# Refining a nanobody against a bacterial four-helix bundle protein

The target is a four helix bundle protein from bacteria.

Target sequence: MLSSFKDLVVWQKSMDLAVQIYSLCKKLPIDEQFGISTQMKRSVVSISSNIAEGFKRGGPKEFRQFLIIAQGSAAELESQILLCQRIFQIEI

Starting nanobody, numbered sequentially along the chain: EVQLQASGGGLVQAGGSLRLSCAASGSTFDLIVTAWYRQSPGKERELVAKSGLGDTKYADSVKGRFTISNDAAKNTVDLQMNSLKPEDTAVYYCNALVLIIGPIGFRLESVWGQGTQVTVSS

Folding the sequences together gives this model.
């Protein structure tokens, strides 16, 4: 039985993504630590946080609402990664 | 895409027990809410048991006799039916609210299994 958001595959994958983003941010120039690095970290943390909060709130409609927010953060992160690739010519 | 397969139906004498099982398979997914419904001839489909998101509900007619449970490792949801009555005769359907995890995101989808016949004789 799923009794915690920690048992959700979607949450586990979002945590793995967060680790990857933090690793990517270490490769960026130091002057971006308060720029795009901060924004990407906020976006990726928001994904896992909203999954966890939606699950904890305990209803299908509320879970769906938080998942919509999480998907929005994922789209934001994707845009930030693409910008990062163009600016810094990083292959991901 | 996720598919549900119900099994375990059959013929049983009144007072007997039967265990229905519903197995989920397919793409990467989470089972968020799981349920069993039943439909007798000439009647509307009715909720029997529902579990998920911290809540478990039973129809009044089955409370104390039926138990819904799930096994996340096997992606199954079971309905243990004890003290069966002729009135429990119906086609039983499993249903789940599934979070499907795809390459471009994730979505919630309600998925139904095929029915399995339960017949309780006097």
């Amino acid at each position: 039985m799923l009794s915690s958001f920690k048992d959700l595959v979607v949450w586990q994958k979002s945590m793995d993504l967060a680790v990857q983003i933090y690793s990517l941010c270490k490769k960026l120039p130091i002057d971006e630590q308060f720029g795009i690095s901060t924004q990407m970290k906020r976006s990726v943390v928001s994904i896992s946080s909203n999954i966890a909060e939606g699950f904890k709130r305990g209803g299908p409609k509320e879970f769906r609402q938080f998942l919509i927010i999480a998907q929005g953060s994922a789209a934001e992160l994707e845009s930030q990664i693409l910008l990062c690739q163009r600016i810094f010519q990083i292959e991901i | 895409e996720v598919q549900l397969q119900a099994s375990g139906g059959g013929l049983v004498q009144a007072g007997g027990s039967l265990r229905l099982s519903c197995a989920a398979s397919g793409s990467t997914f989470d089972l968020i809410v799981t349920a069993w419904y039943r439909q007798s001839p000439g009647k509307e489909r009715e909720l029997v048991a529902k579990s998920g998101l911290g809540d478990t509900k039973y129809a009044d007619s089955v409370k104390g006799r039926f138990t819904i449970s799930n096994d996340a490792a096997k992606n199954t949801v079971d309905l243990q039916m004890n003290s069966l009555k002729p009135e429990d005769t119906a086609v039983y359907y499993c249903n789940a609210l599934v979070l499907i995890i795809g390459p471009i995101g994730f979505r919630l989808e309600s998925v139904w299994g095929q029915g399995t016949q339960v017949t309780v004789s006097s």

Nothing here was measured in an experiment: all structures and effects on binding are computational predictions.

## CDR1 and the hydrophobic side chains of CDR3

Round 1 makes three replacements in the starting nanobody, which serves as the reference: D30P, I32P and L108V. The variant is predicted to bind much worse. In the reference, D30 rests against target L8 and V9 and hydrogen-bonds to the backbone of V9 and V10. Binder I32 meets target F63, and binder L108 covers target F63, R64 and L67. The variant cannot be placed reliably on the target. Proline lacks aspartate's hydrogen-bonding group and may distort CDR1, but no single replacement can be blamed.

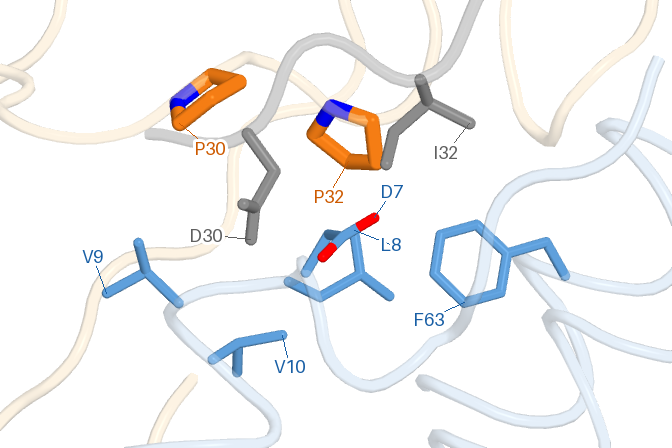
D30P and I32P near target D7, L8, V9, V10 and F63, with old side chains in gray, new ones in orange and target residues in blue. Dashes in these pictures mark polar contacts in a single prediction; the description keeps to bonds found in a majority of the models.

Round 2 tries F106L in CDR3, and computed binding goes down. The phenylalanine lies across target V10, L67, A70 and Q71, while its backbone hydrogen-bonds to Q71. Leucine keeps that bond and the contact with V10, but loses the packing against L67, A70 and Q71. Being hydrophobic seems insufficient here, since the smaller side chain covers less of the patch than the flat ring does.

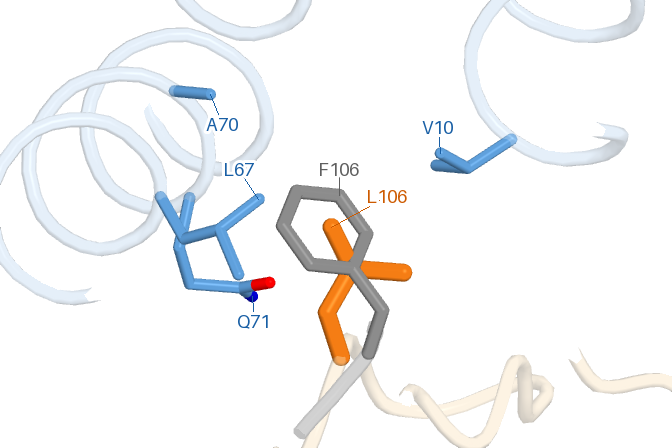
F106L beside target V10, L67, A70 and Q71.

Round 3 combines L97I, F106Y and L108F, all in CDR3, and computed binding falls steeply. The reference uses L97 against target P60, next to the patches held by its F106 and L108. The variant's position is too uncertain to assign new contacts. Each change looks conservative, yet a shifted branch, an added hydroxyl and a bulkier side chain may together spoil a close fit.

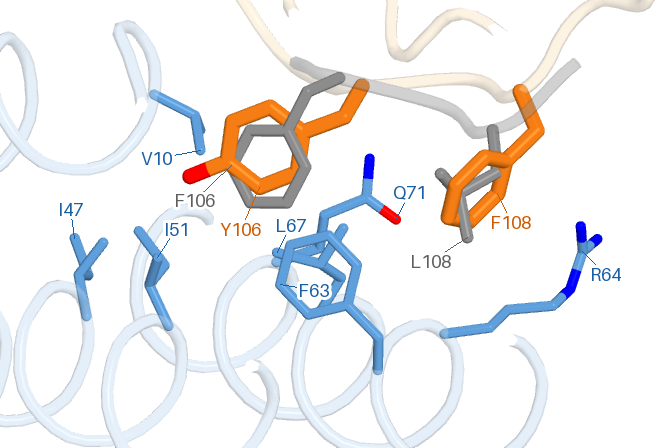
F106Y and L108F among target V10, I47, I51, F63, R64, L67 and Q71.

Round 4 makes the CDR1 replacement V33T, which leaves computed binding essentially unchanged. Valine only grazes target P60, and the similarly sized threonine makes no lasting contact. There is apparently little to lose or gain with a short side chain here. The reference keeps valine.

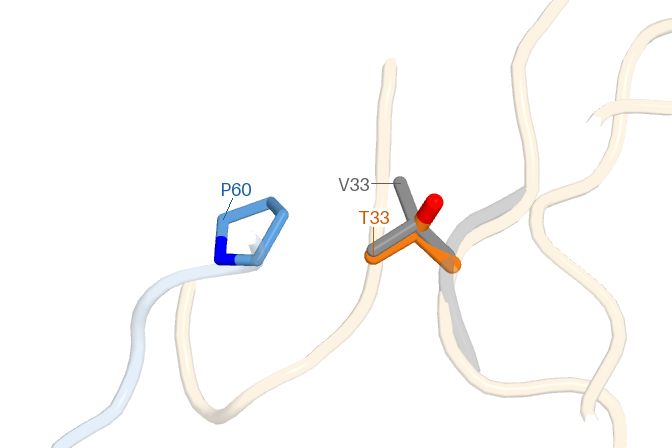
V33T near target P60.

Round 5 returns to CDR3 with I101F, which is predicted to bind worse. The isoleucine nestles against target V9 and V10, whereas the phenylalanine variant has no dependable binding position. A rigid ring may fit poorly against these small, branched side chains.

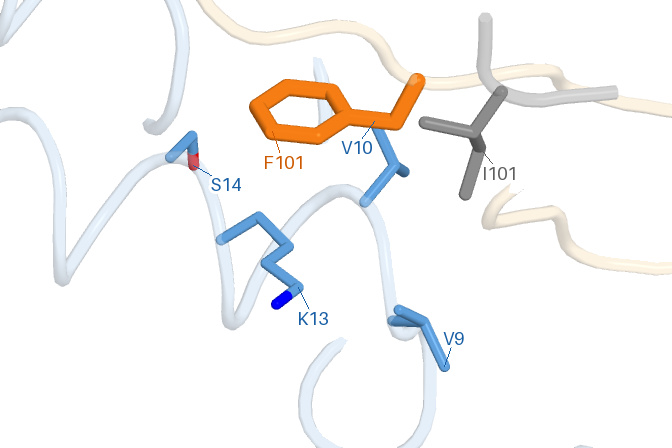
I101F with target V9, V10, K13 and S14.

In round 6, F106Q lowers computed binding. The ring's contacts with target V10, L67, A70 and Q71 give way to an arrangement too uncertain to interpret. A flexible, polar side chain is probably a poor cover for this largely nonpolar surface. Together with the leucine result, this points to a need for a broad hydrophobic group.

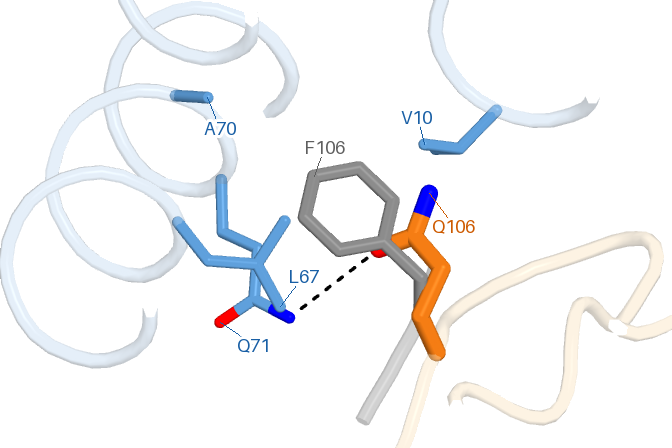
F106Q with target V10, L67, A70 and Q71.

Round 7 introduces I101D, and again the nanobody is predicted to bind worse. The isoleucine's fit against target V9 and V10 is replaced by no clear arrangement. Valines offer nothing to compensate a charge that is pulled out of water, which may explain the decline.

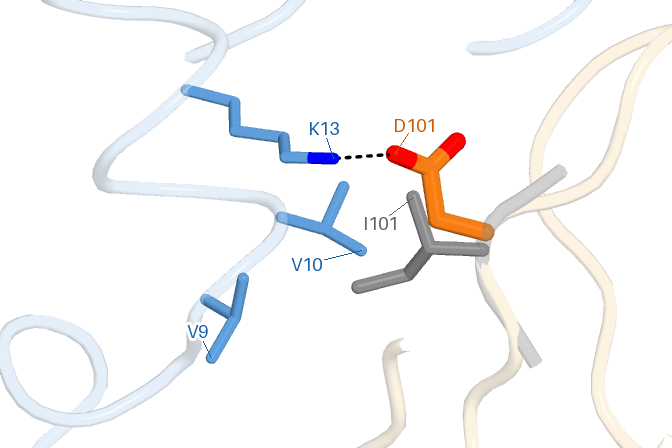
I101D near target V9, V10 and K13.

Round 8 tests L108S by itself, and computed binding goes up sharply. Leucine lay against target F63, R64 and L67, while serine merely brushes Q71. The gains appear elsewhere in CDR3: I101 now reaches target K13, and I104 meets target L17 and A74. In CDR2, L53 loses its contact with target G58.

A plausible reading is that the leucine kept the rest of the loop from settling against the helices. A residue can touch the target extensively without being the best choice for its position. The L108S variant becomes the reference.

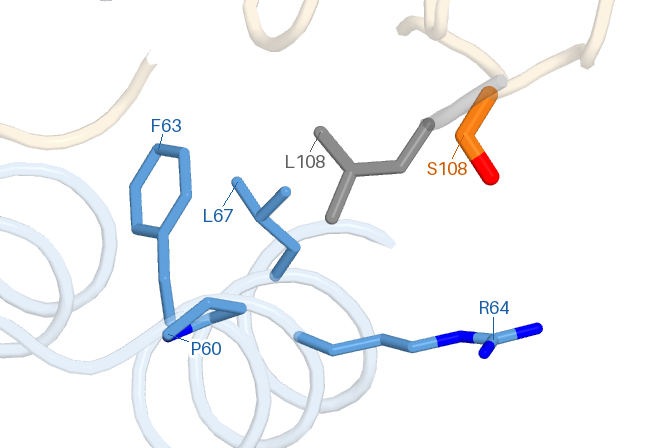
L108S beside target P60, F63, R64 and L67.

## The surface around target V9, V10 and the neighboring helices

Round 9 applies D30S to the new reference, and the variant is predicted to bind far worse. The aspartate in CDR1 sits against target L8 and V9 and hydrogen-bonds to the backbone of V9 and V10. With serine, no trustworthy complex emerges. Those target residues lie at the start of a helix, where exposed backbone NH groups welcome a carboxylate. Serine is shorter and uncharged, so it probably cannot cap the helix in the same way. Proline, tried in round 1, also lacks this group.

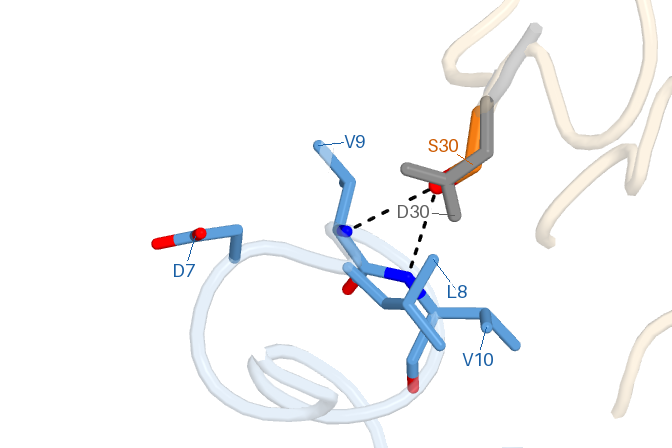
D30S with target D7, L8, V9 and V10.

Round 10 removes a CDR3 side chain with I101G, and computed binding goes down. Isoleucine contacts target V9, V10 and K13, but glycine retains only a faint touch on V10. The loop shifts, bringing binder P103 against target K13, S14 and L17, while binder I104 leaves target A74. The new contacts apparently do not make up for those lost.

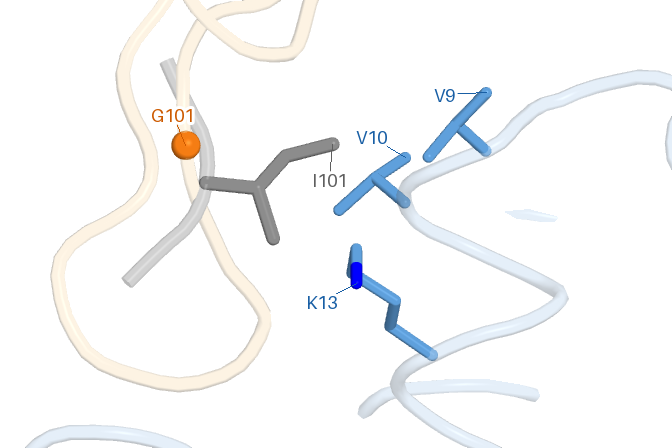
I101G near target V9, V10 and K13.

Round 11 makes the same kind of replacement further along CDR3, I104G, and computed binding drops heavily. In the reference, I104 sits among target L17, A74, E78 and I81. The glycine variant has no reliable placement. This suggests that I104 anchors the tip of the loop, and that glycine both uncovers a mostly hydrophobic site and makes the backbone more flexible.

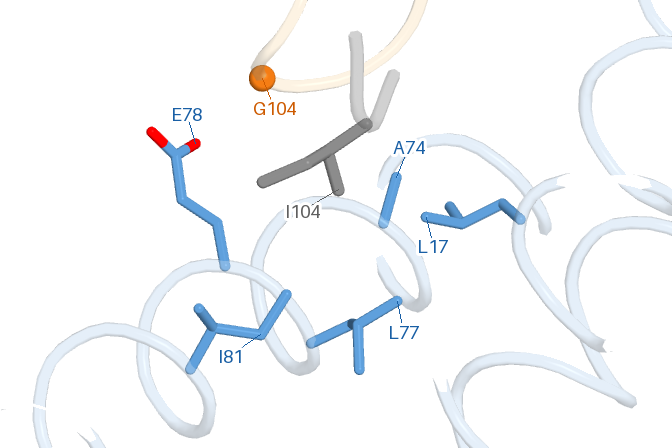
I104G laid onto the earlier design's pose, with target L17, A74, L77, E78 and I81.

Round 12 brings together F29L in CDR1 with F106R and S108N in CDR3. The result is predicted to bind much worse. In the reference, F29 and S108 only skim target V9 and Q71, respectively, whereas F106 covers target V10, L67, A70 and Q71. The variant's contacts cannot be established. Putting a charge on the ring's nonpolar patch is the likeliest cause, given rounds 2 and 6, though this round does not isolate it.

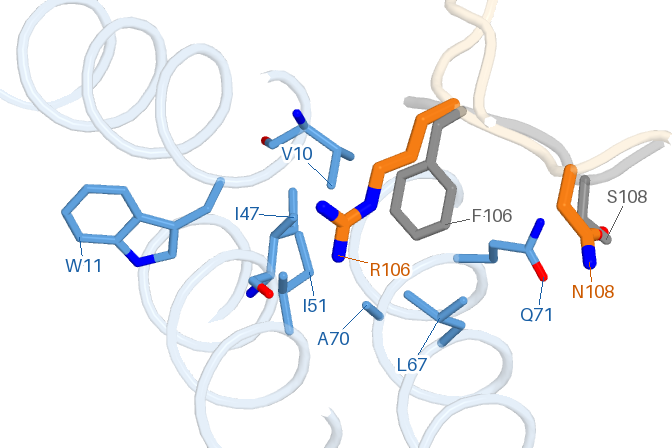
F106R and S108N laid onto the earlier design's pose, with target V10, W11, I47, I51, L67, A70 and Q71.

Round 13 tries the subtle replacement I101L, and computed binding declines. Leucine touches the same target residues as isoleucine, V9, V10 and K13, although binder I104 loses target L17. These contacts do not clearly explain the result. Since phenylalanine, aspartate and glycine also fare worse, the site may favor the particular shape of isoleucine, which branches close to the backbone.

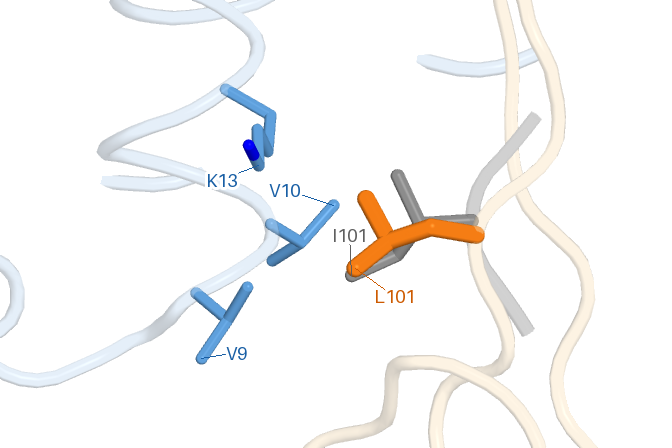
I101L against target V9, V10 and K13.

## The target's G59–P60 turn and R64

Round 14 pairs L53N in CDR2 with G102R and R107D in CDR3, and the variant is predicted to bind better. L53 lay against target F55, P60 and F63, while asparagine instead hydrogen-bonds to the backbone of target G59. Binder position 102 has no persistent contact before or after, and position 107 stays at the fringe of target Q71. Binder I104 loses target L17 here too, so that contact seems dispensable.

An amide suits the exposed backbone of a glycine-rich loop, making the new hydrogen bond a reasonable explanation. However, the CDR3 changes could also matter through loop shape or charge, so the credit stays with the group. All three replacements enter the reference.

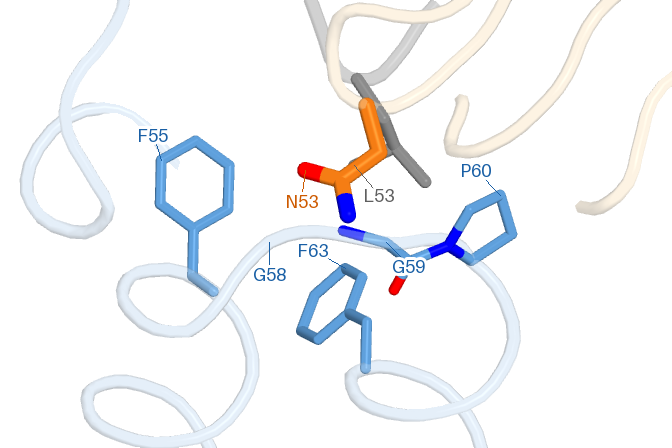
L53N with target F55, G58, G59, P60 and F63.

Round 15 revisits CDR1 with V33E, and computed binding goes up. Valine has no consistent partner in the reference, whereas glutamate forms a salt bridge with target R64. Binder D55 also comes to rest against target P60. Glutamate has both the reach and the negative charge that valine and threonine lack, which probably explains why it helps where threonine made no difference. V33E is carried forward.

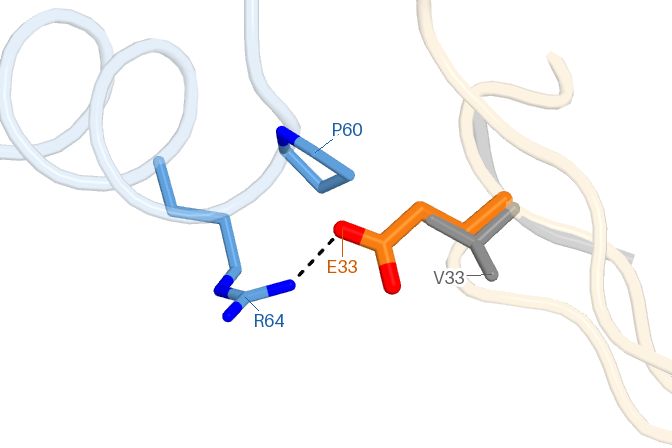
V33E with target P60 and R64.

Round 16 adds G52E in CDR2, and computed binding stays about level. Glycine is only marginally in contact with target P60. Glutamate leans on that proline and forms its own salt bridge with target R64, but binder D55 loses its contact with P60. The gains and losses may cancel, and a second acid may add little when binder E33 is already available to pair with the arginine. The reference keeps G52.

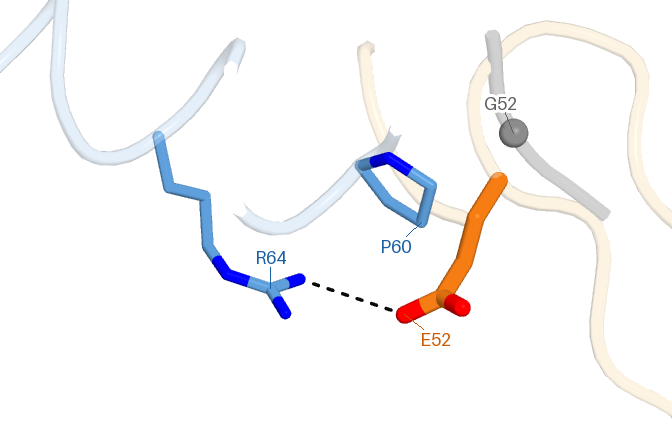
G52E with target P60 and R64.

## What the target wants from a binder

The best design overall is the reference from round 15, carrying V33E, L53N, G102R, R107D and L108S. It is predicted to bind much better than the starting nanobody, and its interface is modelled with confidence.

Final sequence: EVQLQASGGGLVQAGGSLRLSCAASGSTFDLIETAWYRQSPGKERELVAKSGNGDTKYADSVKGRFTISNDAAKNTVDLQMNSLKPEDTAVYYCNALVLIIRPIGFDSESVWGQGTQVTVSS

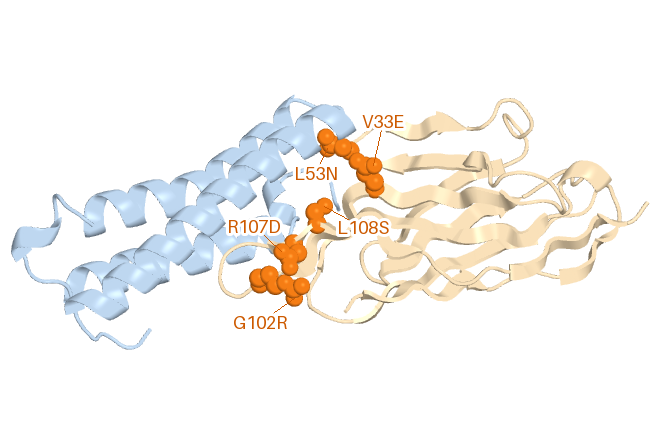
The whole final complex, with the target in pale blue, the binder in pale orange and side chains that differ from the start as orange spheres.

The predictions favor a well-fitted hydrophobic CDR3. Binder F106 supplies a broad ring against target V10, I51, L67, A70 and Q71, along with a backbone hydrogen bond to Q71. Binder I104 provides nonpolar bulk against target A74, L77, E78 and I81, and I101 brings the preferred shape to target V9, V10 and K13. Binder L99 and I32 extend the hydrophobic surface to target L67 and F63, though neither was varied alone. At binder position 108, a small serine is strongly favored over leucine.

Around this core, the predictions favor precisely placed polar groups. Binder D30 offers a carboxylate to the backbone of target V9 and V10, and E33 offers a long acidic side chain to target R64. Binder N53 bonds to the backbone of target G59 and also touches F63, although its benefit was seen only alongside other replacements.

The changes to avoid, on these predictions, are giving up the aspartate at binder position 30, stripping the side chain from 104, making 106 smaller or polar, and exchanging the isoleucine at 101, even for leucine. A second acid aimed at target R64 from binder position 52 brings no clear computed gain.